The target is the bacterial RNA-binding protein Hfq: MQLNLQDAFLAALKKEGQVAVIYLAKGVQLKGSIRGFDNFTVFLEDAEGRLNMIYKHSITTVTPSRPMNPAFINEAFGAAPAVRPTAPAGRP

The starting binder is a nanobody, numbered sequentially along its chain: QVQLVESGGGSVQAGGSLRLSCAASGSTSRIHVMGWFRQAPGKEREGVAALWTDGGTTYYANSVKGRFTVSLDNAKNTVYLQMNSLKPEDTALYYCAAGRSSLIMSLEPEYYDYWGQGTQVTVSA

Here is the predicted structure of the unmutated complex.
């Protein structure tokens, strides 16, 4: 199983159920709770309970509304990347 | 129906400060985003700053980052724009806008449902 920091981060947000802001191009922000994701998409539920599918390739930043527990980062770095000493961190 | 009334515009020398206010009245319970736009003569209206009304994130145009601060007083249904270190390029008619979307915040005007009449800001060199 290849480690994926992006998926680990999204899974942590889904598990916590907290609201996040998803940043798209041109200053567009989407607000909601992450309810699921696969390799290509993220499903975001807005405050009215509607699910919205967002293509991952359109996302620049995902910001939790509250600070996240960094435990998912420790798990991600616990798996040895092939040749690099440190993978790039997610961007704030 | 929502009504937005801007105030606080005026003339100031470069380097000065102004604080704009926008009072919202009417059916404001469905307003989830508020923002400030501006339009200089001969230019298109451009987004300046926006925020979620529930105390969430803010967003700023690159041209005003670090100089302008948007804020909200929910008890008064009033959004503010603190403008510091003003430049002649900031001269414009400033509009308050409100959006009903609980999903999307943007600096693009098409995402906003209600608009004020505008307040003039003039910055002399």
């Amino acid at each position: 199983m290849q480690l994926n920091l992006q998926d680990a981060f999204l899974a942590a947000l889904k598990k916590e159920g907290q609201v996040a802001v998803i940043y798209l191009a041109k200053g567009v922000q989407l607000k909601g709770s992450i309810r699921g994701f696969d390799n290509f998409t993220v499903f975001l539920e807005d405050a009215e309970g509607r699910l919205n599918m967002i293509y991952k390739h359109s996302i620049t930043t995902v910001t939790p509304s509250r600070p996240m527990n960094p435990a998912f980062i420790n798990e991600a770095f616990g798996a040895a990347p092939a040749v690099r000493p440190t993978a790039p961190a997610g961007r704030p | 129906q929502v009504q937005l009334v801007e105030s606080g515009g005026g003339s100031v020398q470069a380097g000065g400060s102004l604080r704009l206010s926008c009072a919202a009245s009417g059916s404001t319970s469905r307003i989830h985003v508020m923002g400030w736009f501006r339009q200089a003569p001969g230019k298109e209206r451009e987004g300046v700053a926006a925020l979620w009304t529930d105390g969430g994130t803010t967003y700023y145009a690159n041209s005003v980052k670090g100089r302008f601060t948007v804020s909200l007083d929910n008890a008064k249904n009033t959004v503010y724009l603190q403008m510091n270190s003003l430049k002649p390029e900031d001269t414009a008619l400033y509009y308050c806008a409100a959006g009903r979307s609980s999903l999307i915040m943007s600096l693009e005007p098409e995402y906003y449902d209600y608009w004020g009449q505008g307040t003039q800001v003039t910055v002399s060199a």

All structures and binding effects here are computational predictions, with no experimental measurements behind them.

## Trial 1: L103G and S106T

With L103G and S106T, both in CDR3, predicted binding deteriorates relative to the starting design, our template. The binder's Leu103 rests against the target's Leu30, Asp46 and Asn52 and makes a backbone-to-backbone hydrogen bond with its Lys31. Glycine keeps only that bond. Thr106, like the serine, just grazes the target's Val28, and the binder's His32 gains a hydrogen bond to Hfq's Glu48. Lost leucine packing is a plausible cause, though the substitutions aren't tested separately.

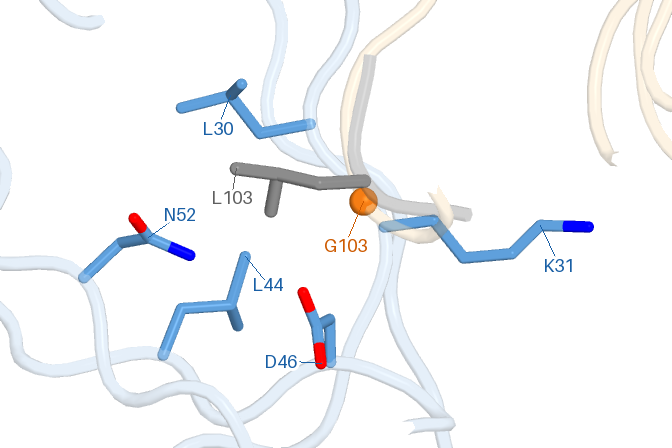
L103G near the target's Leu30, Lys31, Asp46 and Asn52, with the old side chain in gray, the new one in orange and target residues in blue. In every panel, a dashed line is a polar contact in that particular model; some don't hold up in repeat predictions, and the text doesn't count them.

## Trial 2: W52S and L107Y

The binder bearing W52S and L107Y is predicted to fall far behind the template. In CDR2, Trp52 lies against the target's Lys31, while Leu107 in CDR3 has no lasting contact. The variant can't be placed reliably on Hfq. Losing a broad aromatic surface beside the lysine could matter, but so could the added tyrosine.

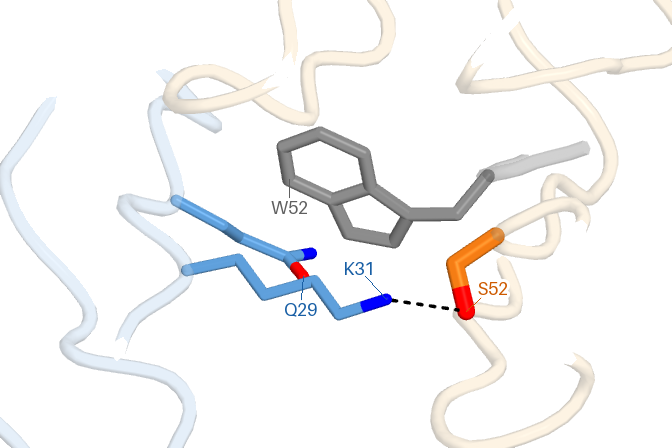
W52S beside the target's Gln29 and Lys31.

## Trial 3: I104Q

Compared with the template, the binder carrying I104Q shows a loss of predicted affinity. Ile104 in CDR3 touches the target's Leu30. Glutamine keeps that contact and reaches Hfq's Val28, while the binder's Ser102 settles against Hfq's Glu48. The wider reach doesn't pay, probably because leucine and valine offer a polar amide no side-chain hydrogen bonds.

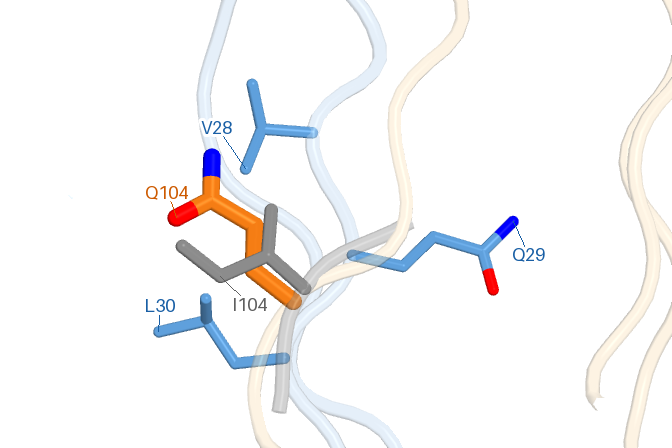
I104Q with the target's Val28, Gln29 and Leu30.

## Trial 4: D54R and L103A

My read on D54R with L103A is a large loss in predicted affinity, and no convincing bound arrangement emerges. Asp54 in CDR2 forms a salt bridge with the target's Lys31, so arginine swaps an attractive charge for a repulsive one. Alanine, meanwhile, removes most of the leucine side chain that meets Hfq's Leu30, Asp46 and Asn52. Either could be responsible.

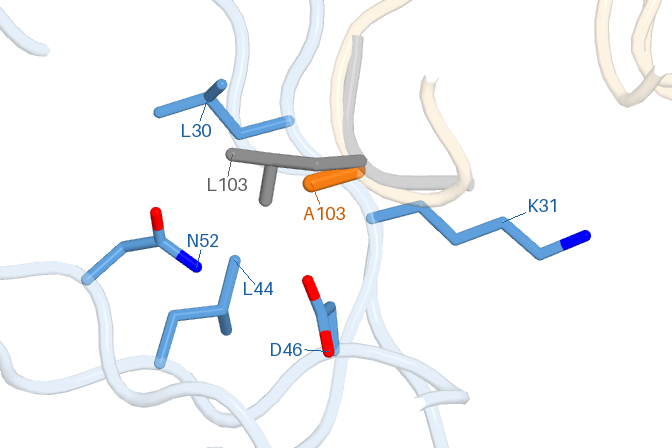
L103A among the target's Leu30, Lys31, Asp46 and Asn52.

## Trial 5: S106N

Between the template and the S106N variant, neither is clearly the better predicted binder. Ser106 in CDR3 skims the target's Gly27 and Val28, and asparagine makes firmer contact with Val28. A modest polar side chain seems to be tolerated here without adding much. The template keeps its serine.

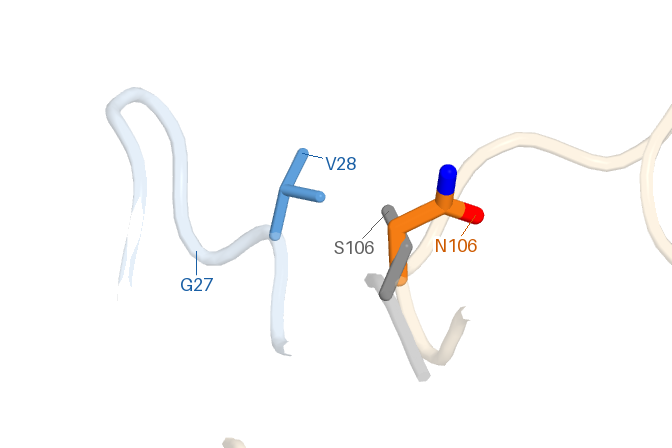
S106N next to the target's Gly27 and Val28.

## Trial 6: S102I

S102I is expected to weaken binding. Ser102 in CDR3 lightly brushes the target's Lys31, Asp46, Ala47 and Glu48, and isoleucine presses against the last three. Asp46 and Glu48 are acidic, so a bulky hydrophobic neighbor may shield their charges from water without offering anything in return.

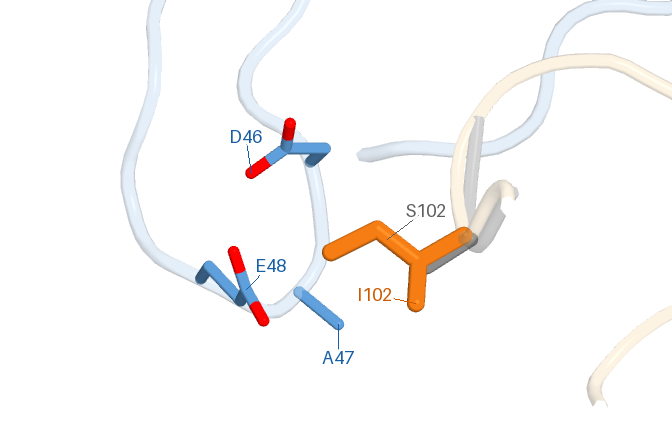
S102I facing the target's Asp46, Ala47 and Glu48.

## Trial 7: S106K

For the S106K variant, modelled binding deteriorates. Lysine turns the serine's faint touch into real contact with the target's Val28, as asparagine does without penalty, so that contact alone doesn't explain the loss. A long, charged side chain may be a poorer fit beside the valine.

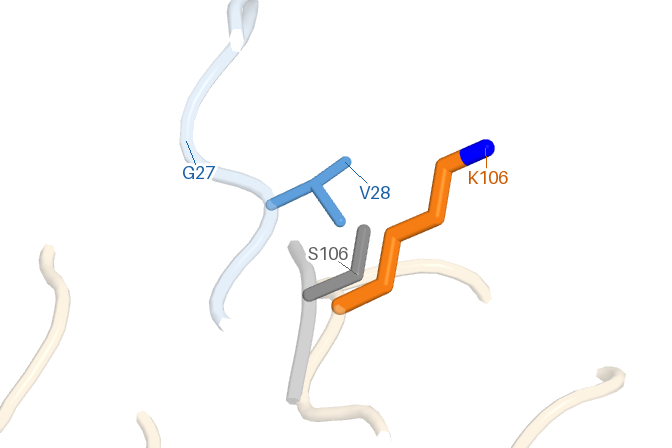
S106K alongside the target's Gly27 and Val28.

## Trial 8: Y59D

The binder bearing Y59D outperforms the template in the predictions. Tyr59 in CDR2 leans on Gly27 in a target loop, whereas aspartate only grazes Hfq's Gly27 and Gln29. No new bond accounts for the gain. Perhaps the ring crowds the loop, or a negative charge suits this spot. Y59D becomes part of the template.

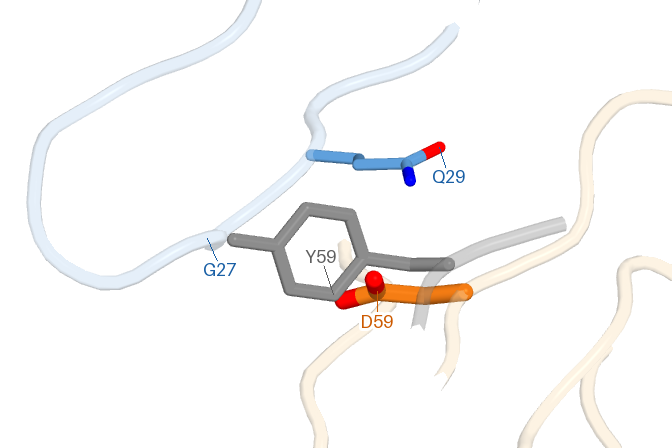
Y59D near the target's Gly27 and Gln29.

## Trial 9: L103V

Against the new template, the binder carrying L103V shows lower predicted affinity. Valine keeps the backbone hydrogen bond with the target's Lys31 and the contacts with Asp46 and Asn52, but no longer reaches Leu30. New hydrogen bonds, from the binder's Gly55 backbone to Hfq's Lys31 and from its Ser102 to Hfq's Arg50, don't compensate. Valine is still hydrophobic, which suggests that leucine's extra length matters.

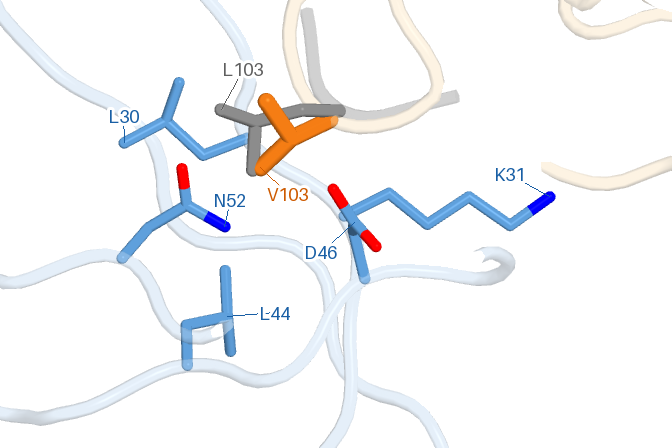
L103V with the target's Leu30, Lys31, Asp46 and Asn52.

## Trial 10: L103R

I read L103R as a large drop in predicted affinity. Arginine retains the backbone bond with the target's Lys31 and hydrogen-bonds to Asn52, but gives up Leu30 and Asp46 and brings a positive charge close to Hfq's Arg50. Repulsion on top of lost hydrophobic packing could explain the size of the drop. It comes despite added hydrogen bonds from the binder's Gly55 and Ser102 to the target's Lys31 and Asp46, respectively.

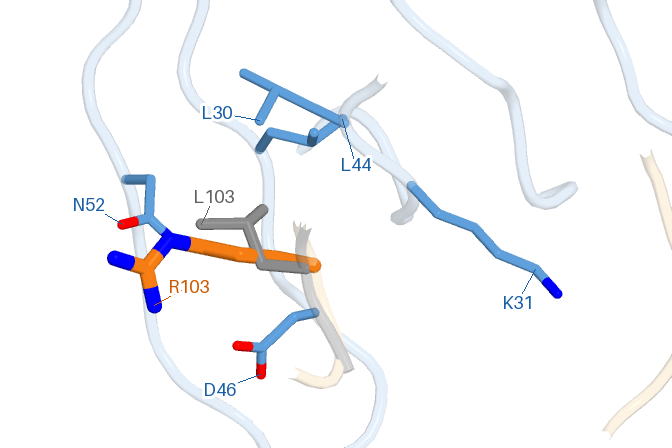
L103R amid the target's Leu30, Lys31, Asp46 and Asn52.

## Trial 11: S102M

Of the template and the S102M variant, the template is the better predicted binder. Serine hovers at the edge of the target's Lys31, Asp46, Ala47, Glu48 and Arg50, while methionine lies against Ala47 and Glu48. As with isoleucine, a large greasy side chain seems ill suited to this charged patch.

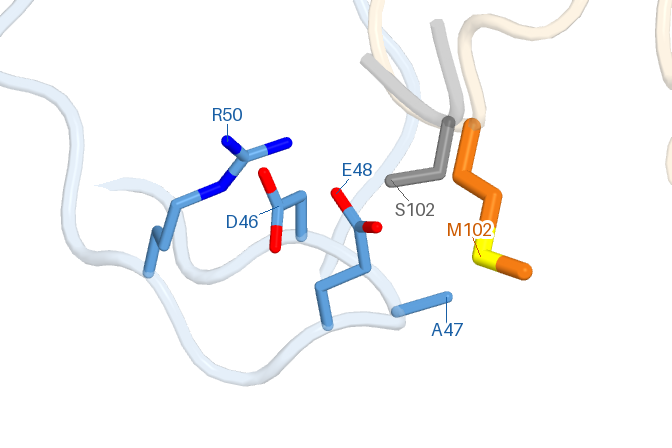
S102M by the target's Asp46, Ala47, Glu48 and Arg50.

## Trial 12: S106L

S106L is expected to weaken binding sharply. The serine makes only a glancing contact with the target's Val28, and with leucine there is no trustworthy model of the complex to inspect. Taken with asparagine and lysine, the result suggests that this position prefers small polar residues, even with a hydrophobic neighbor.

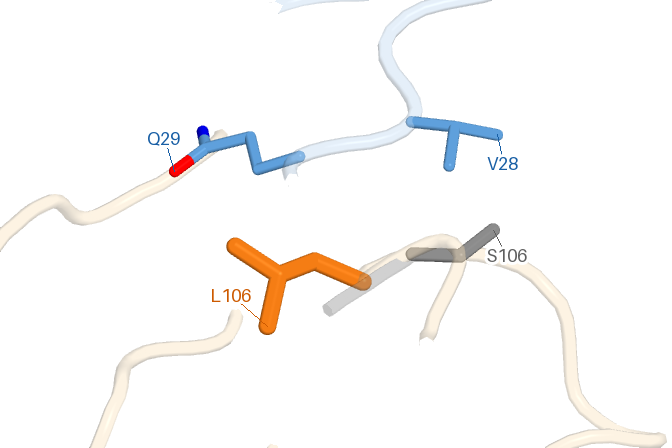
S106L beside the target's Val28 and Gln29, with the variant laid onto the earlier design's pose.

## Trial 13: T58S and S102M

For the variant with T58S and S102M, predicted binding deteriorates greatly. Met102 again lies against the target's Ala47 and Glu48. In CDR2, Ser58 brushes Hfq's Gln29 just as threonine does. S102M alone costs less, so T58S appears to add to the loss, although the contacts don't show why.

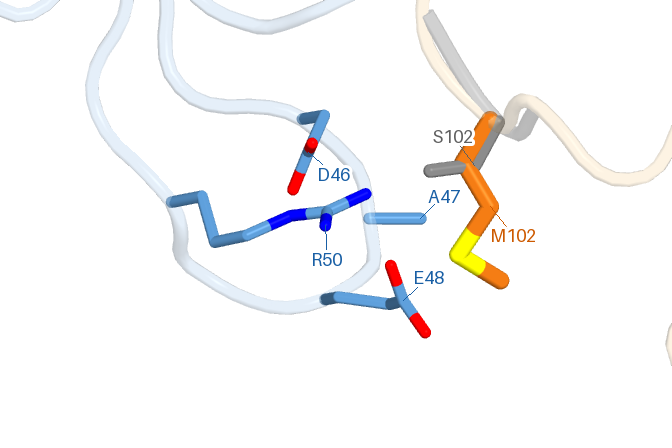
S102M, in the double variant, near the target's Asp46, Ala47, Glu48 and Arg50.

## Trial 14: M105G

The binder bearing M105G does far worse than the template in the predictions, and its position on Hfq becomes uncertain. Met105 in CDR3 both rests against the target's Gln29 and hydrogen-bonds to it backbone to backbone. Glycine could make the same bond in principle, but it removes the side chain and adds flexibility, which may unsettle CDR3's pairing with the target strand.

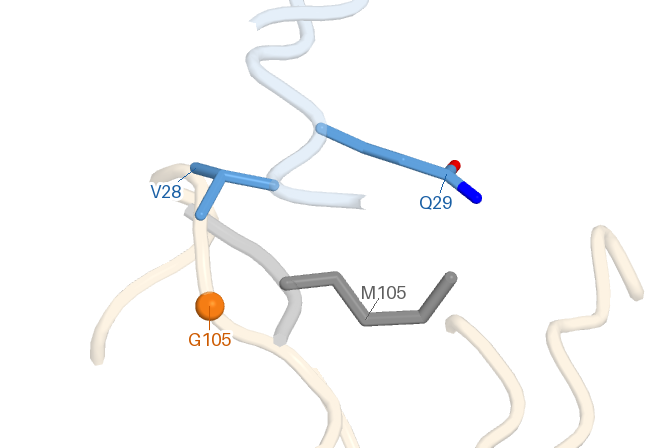
M105G by the target's Val28 and Gln29, with the variant overlaid on the earlier design's pose.

## Trial 15: S101N and S102P

Compared with the template, the binder carrying S101N and S102P shows a gain in predicted affinity. Position 101 in CDR3 has no persistent target contact with either residue. Pro102 turns the serine's loose approach into close contact with Hfq's Asp46 and Glu48, and the binder's His32 in CDR1 gains a hydrogen bond to that Glu48.

Proline is compact and restricts the backbone, so it may hold the loop in a useful shape, though Asn101 could contribute indirectly. Both substitutions join the template.

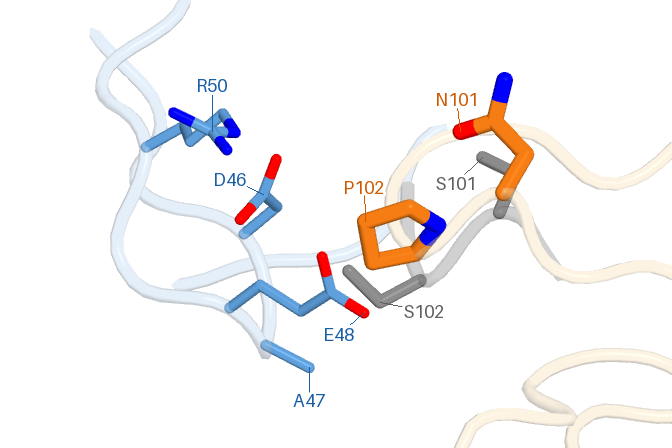
S101N and S102P near the target's Asp46, Ala47, Glu48 and Arg50.

## Trial 16: L103S

My read on L103S is a loss in predicted affinity. Serine keeps the backbone bond with the target's Lys31, stays against Asp46, and hydrogen-bonds to Asp46 and Asn52. The binder's Ile104 also picks up Hfq's Val28. Yet the contact with the target's Leu30 is gone again, and the polar bonds apparently can't replace it.

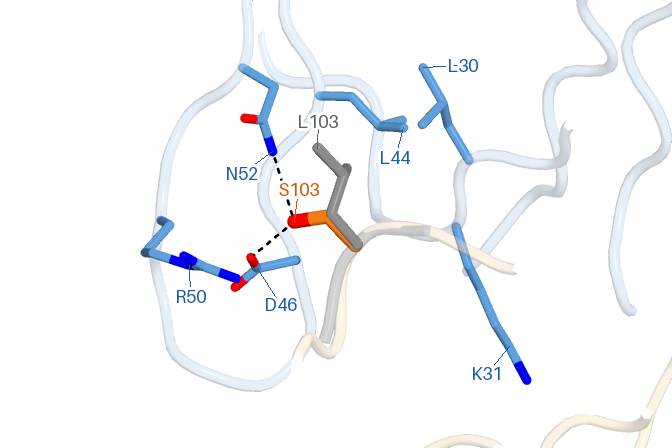
L103S with the target's Leu30, Lys31, Asp46, Arg50 and Asn52.

## Trial 17: P102M

Between the template and the P102M variant, the template is the better predicted binder by a wide margin. Methionine trades proline's contact with the target's Asp46 for one with Ala47, keeping Glu48, and the binder's His32 loses its hydrogen bond to that glutamate. Asn101 is unchanged, so proline clearly beats methionine here, perhaps by being both smaller and stiffer.

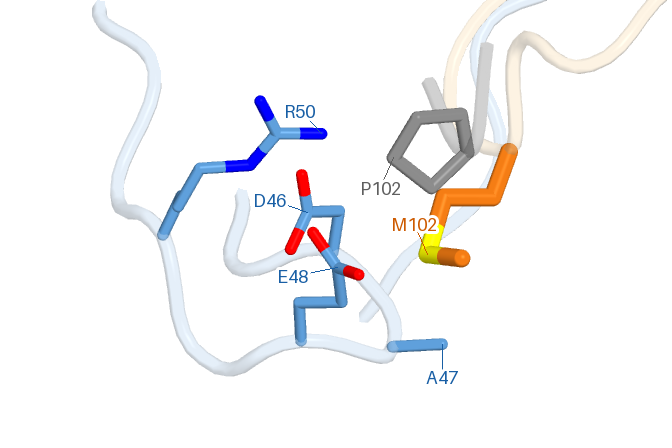
P102M opposite the target's Asp46, Ala47, Glu48 and Arg50.

## Trial 18: G55S and P102S

Together, G55S and P102S are expected to weaken binding greatly. In the template, the Gly55 backbone in CDR2 hydrogen-bonds to the target's Lys31, while Ser55 has no stable contact. Ser102 meets Hfq's Ala47 instead of Asp46 and Glu48, and the binder's Thr57 loses its hydrogen bond to the target's Gln29. Both loops are disturbed, so the loss can't be assigned to one substitution.

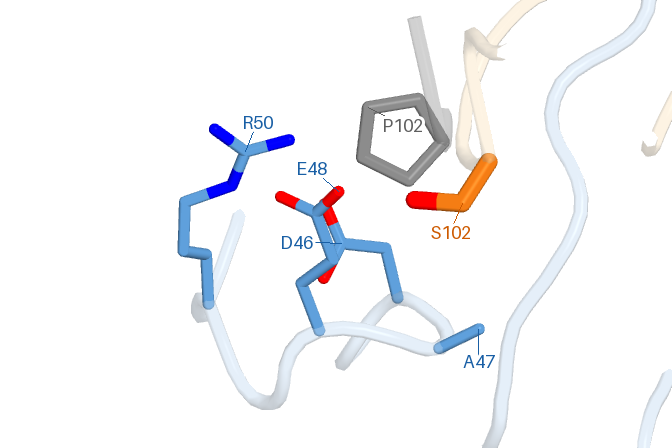
P102S near the target's Asp46, Ala47, Glu48 and Arg50.

## The best design

The best design comes from trial 15 and carries Y59D, S101N and S102P: QVQLVESGGGSVQAGGSLRLSCAASGSTSRIHVMGWFRQAPGKEREGVAALWTDGGTTDYANSVKGRFTVSLDNAKNTVYLQMNSLKPEDTALYYCAAGRNPLIMSLEPEYYDYWGQGTQVTVSA

It is predicted to bind far better than the starting nanobody, with moderate confidence in the modelled interface.

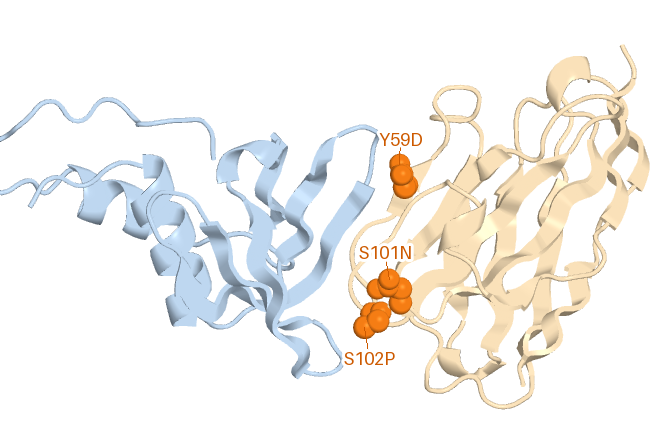
The whole final complex, with the target in pale blue, the binder in pale orange and the side chains that differ from the start as orange spheres.

## What Hfq wants from a binder

The predictions favor a CDR3 that pairs with the target's strand from Gln29 to Lys31, through backbone hydrogen bonds from the binder's Met105 and Leu103. Side chains matter along this stretch too. Leucine at 103 reaches Hfq's Leu30, which valine, serine and arginine all miss. Position 104 prefers hydrophobic isoleucine to glutamine, and 105 prefers methionine to glycine.

Next door, the favored combination is Asn101 with a compact, rigid Pro102 against the target's Asp46 and Glu48, and with the binder's His32 hydrogen-bonded to that glutamate.

CDR2 works on the same target strand. Its Asp54 supplies a salt bridge to Hfq's Lys31, Gly55 a backbone hydrogen bond, and Trp52 an aromatic surface, while Trp52, Thr57 and the Thr58 backbone hydrogen-bond to Hfq's Gln29. These look worth keeping, although none is substituted on its own. At binder position 59, aspartate is favored over tyrosine.

The predictions argue against large hydrophobic residues at binder position 102, lysine or leucine in place of a small polar residue at 106, and a positive charge at 103, near the target's Arg50. Extra contacts and hydrogen bonds often accompany weaker predicted binding here, so a side chain's fit to its neighbors is a better guide than how much of the target it touches.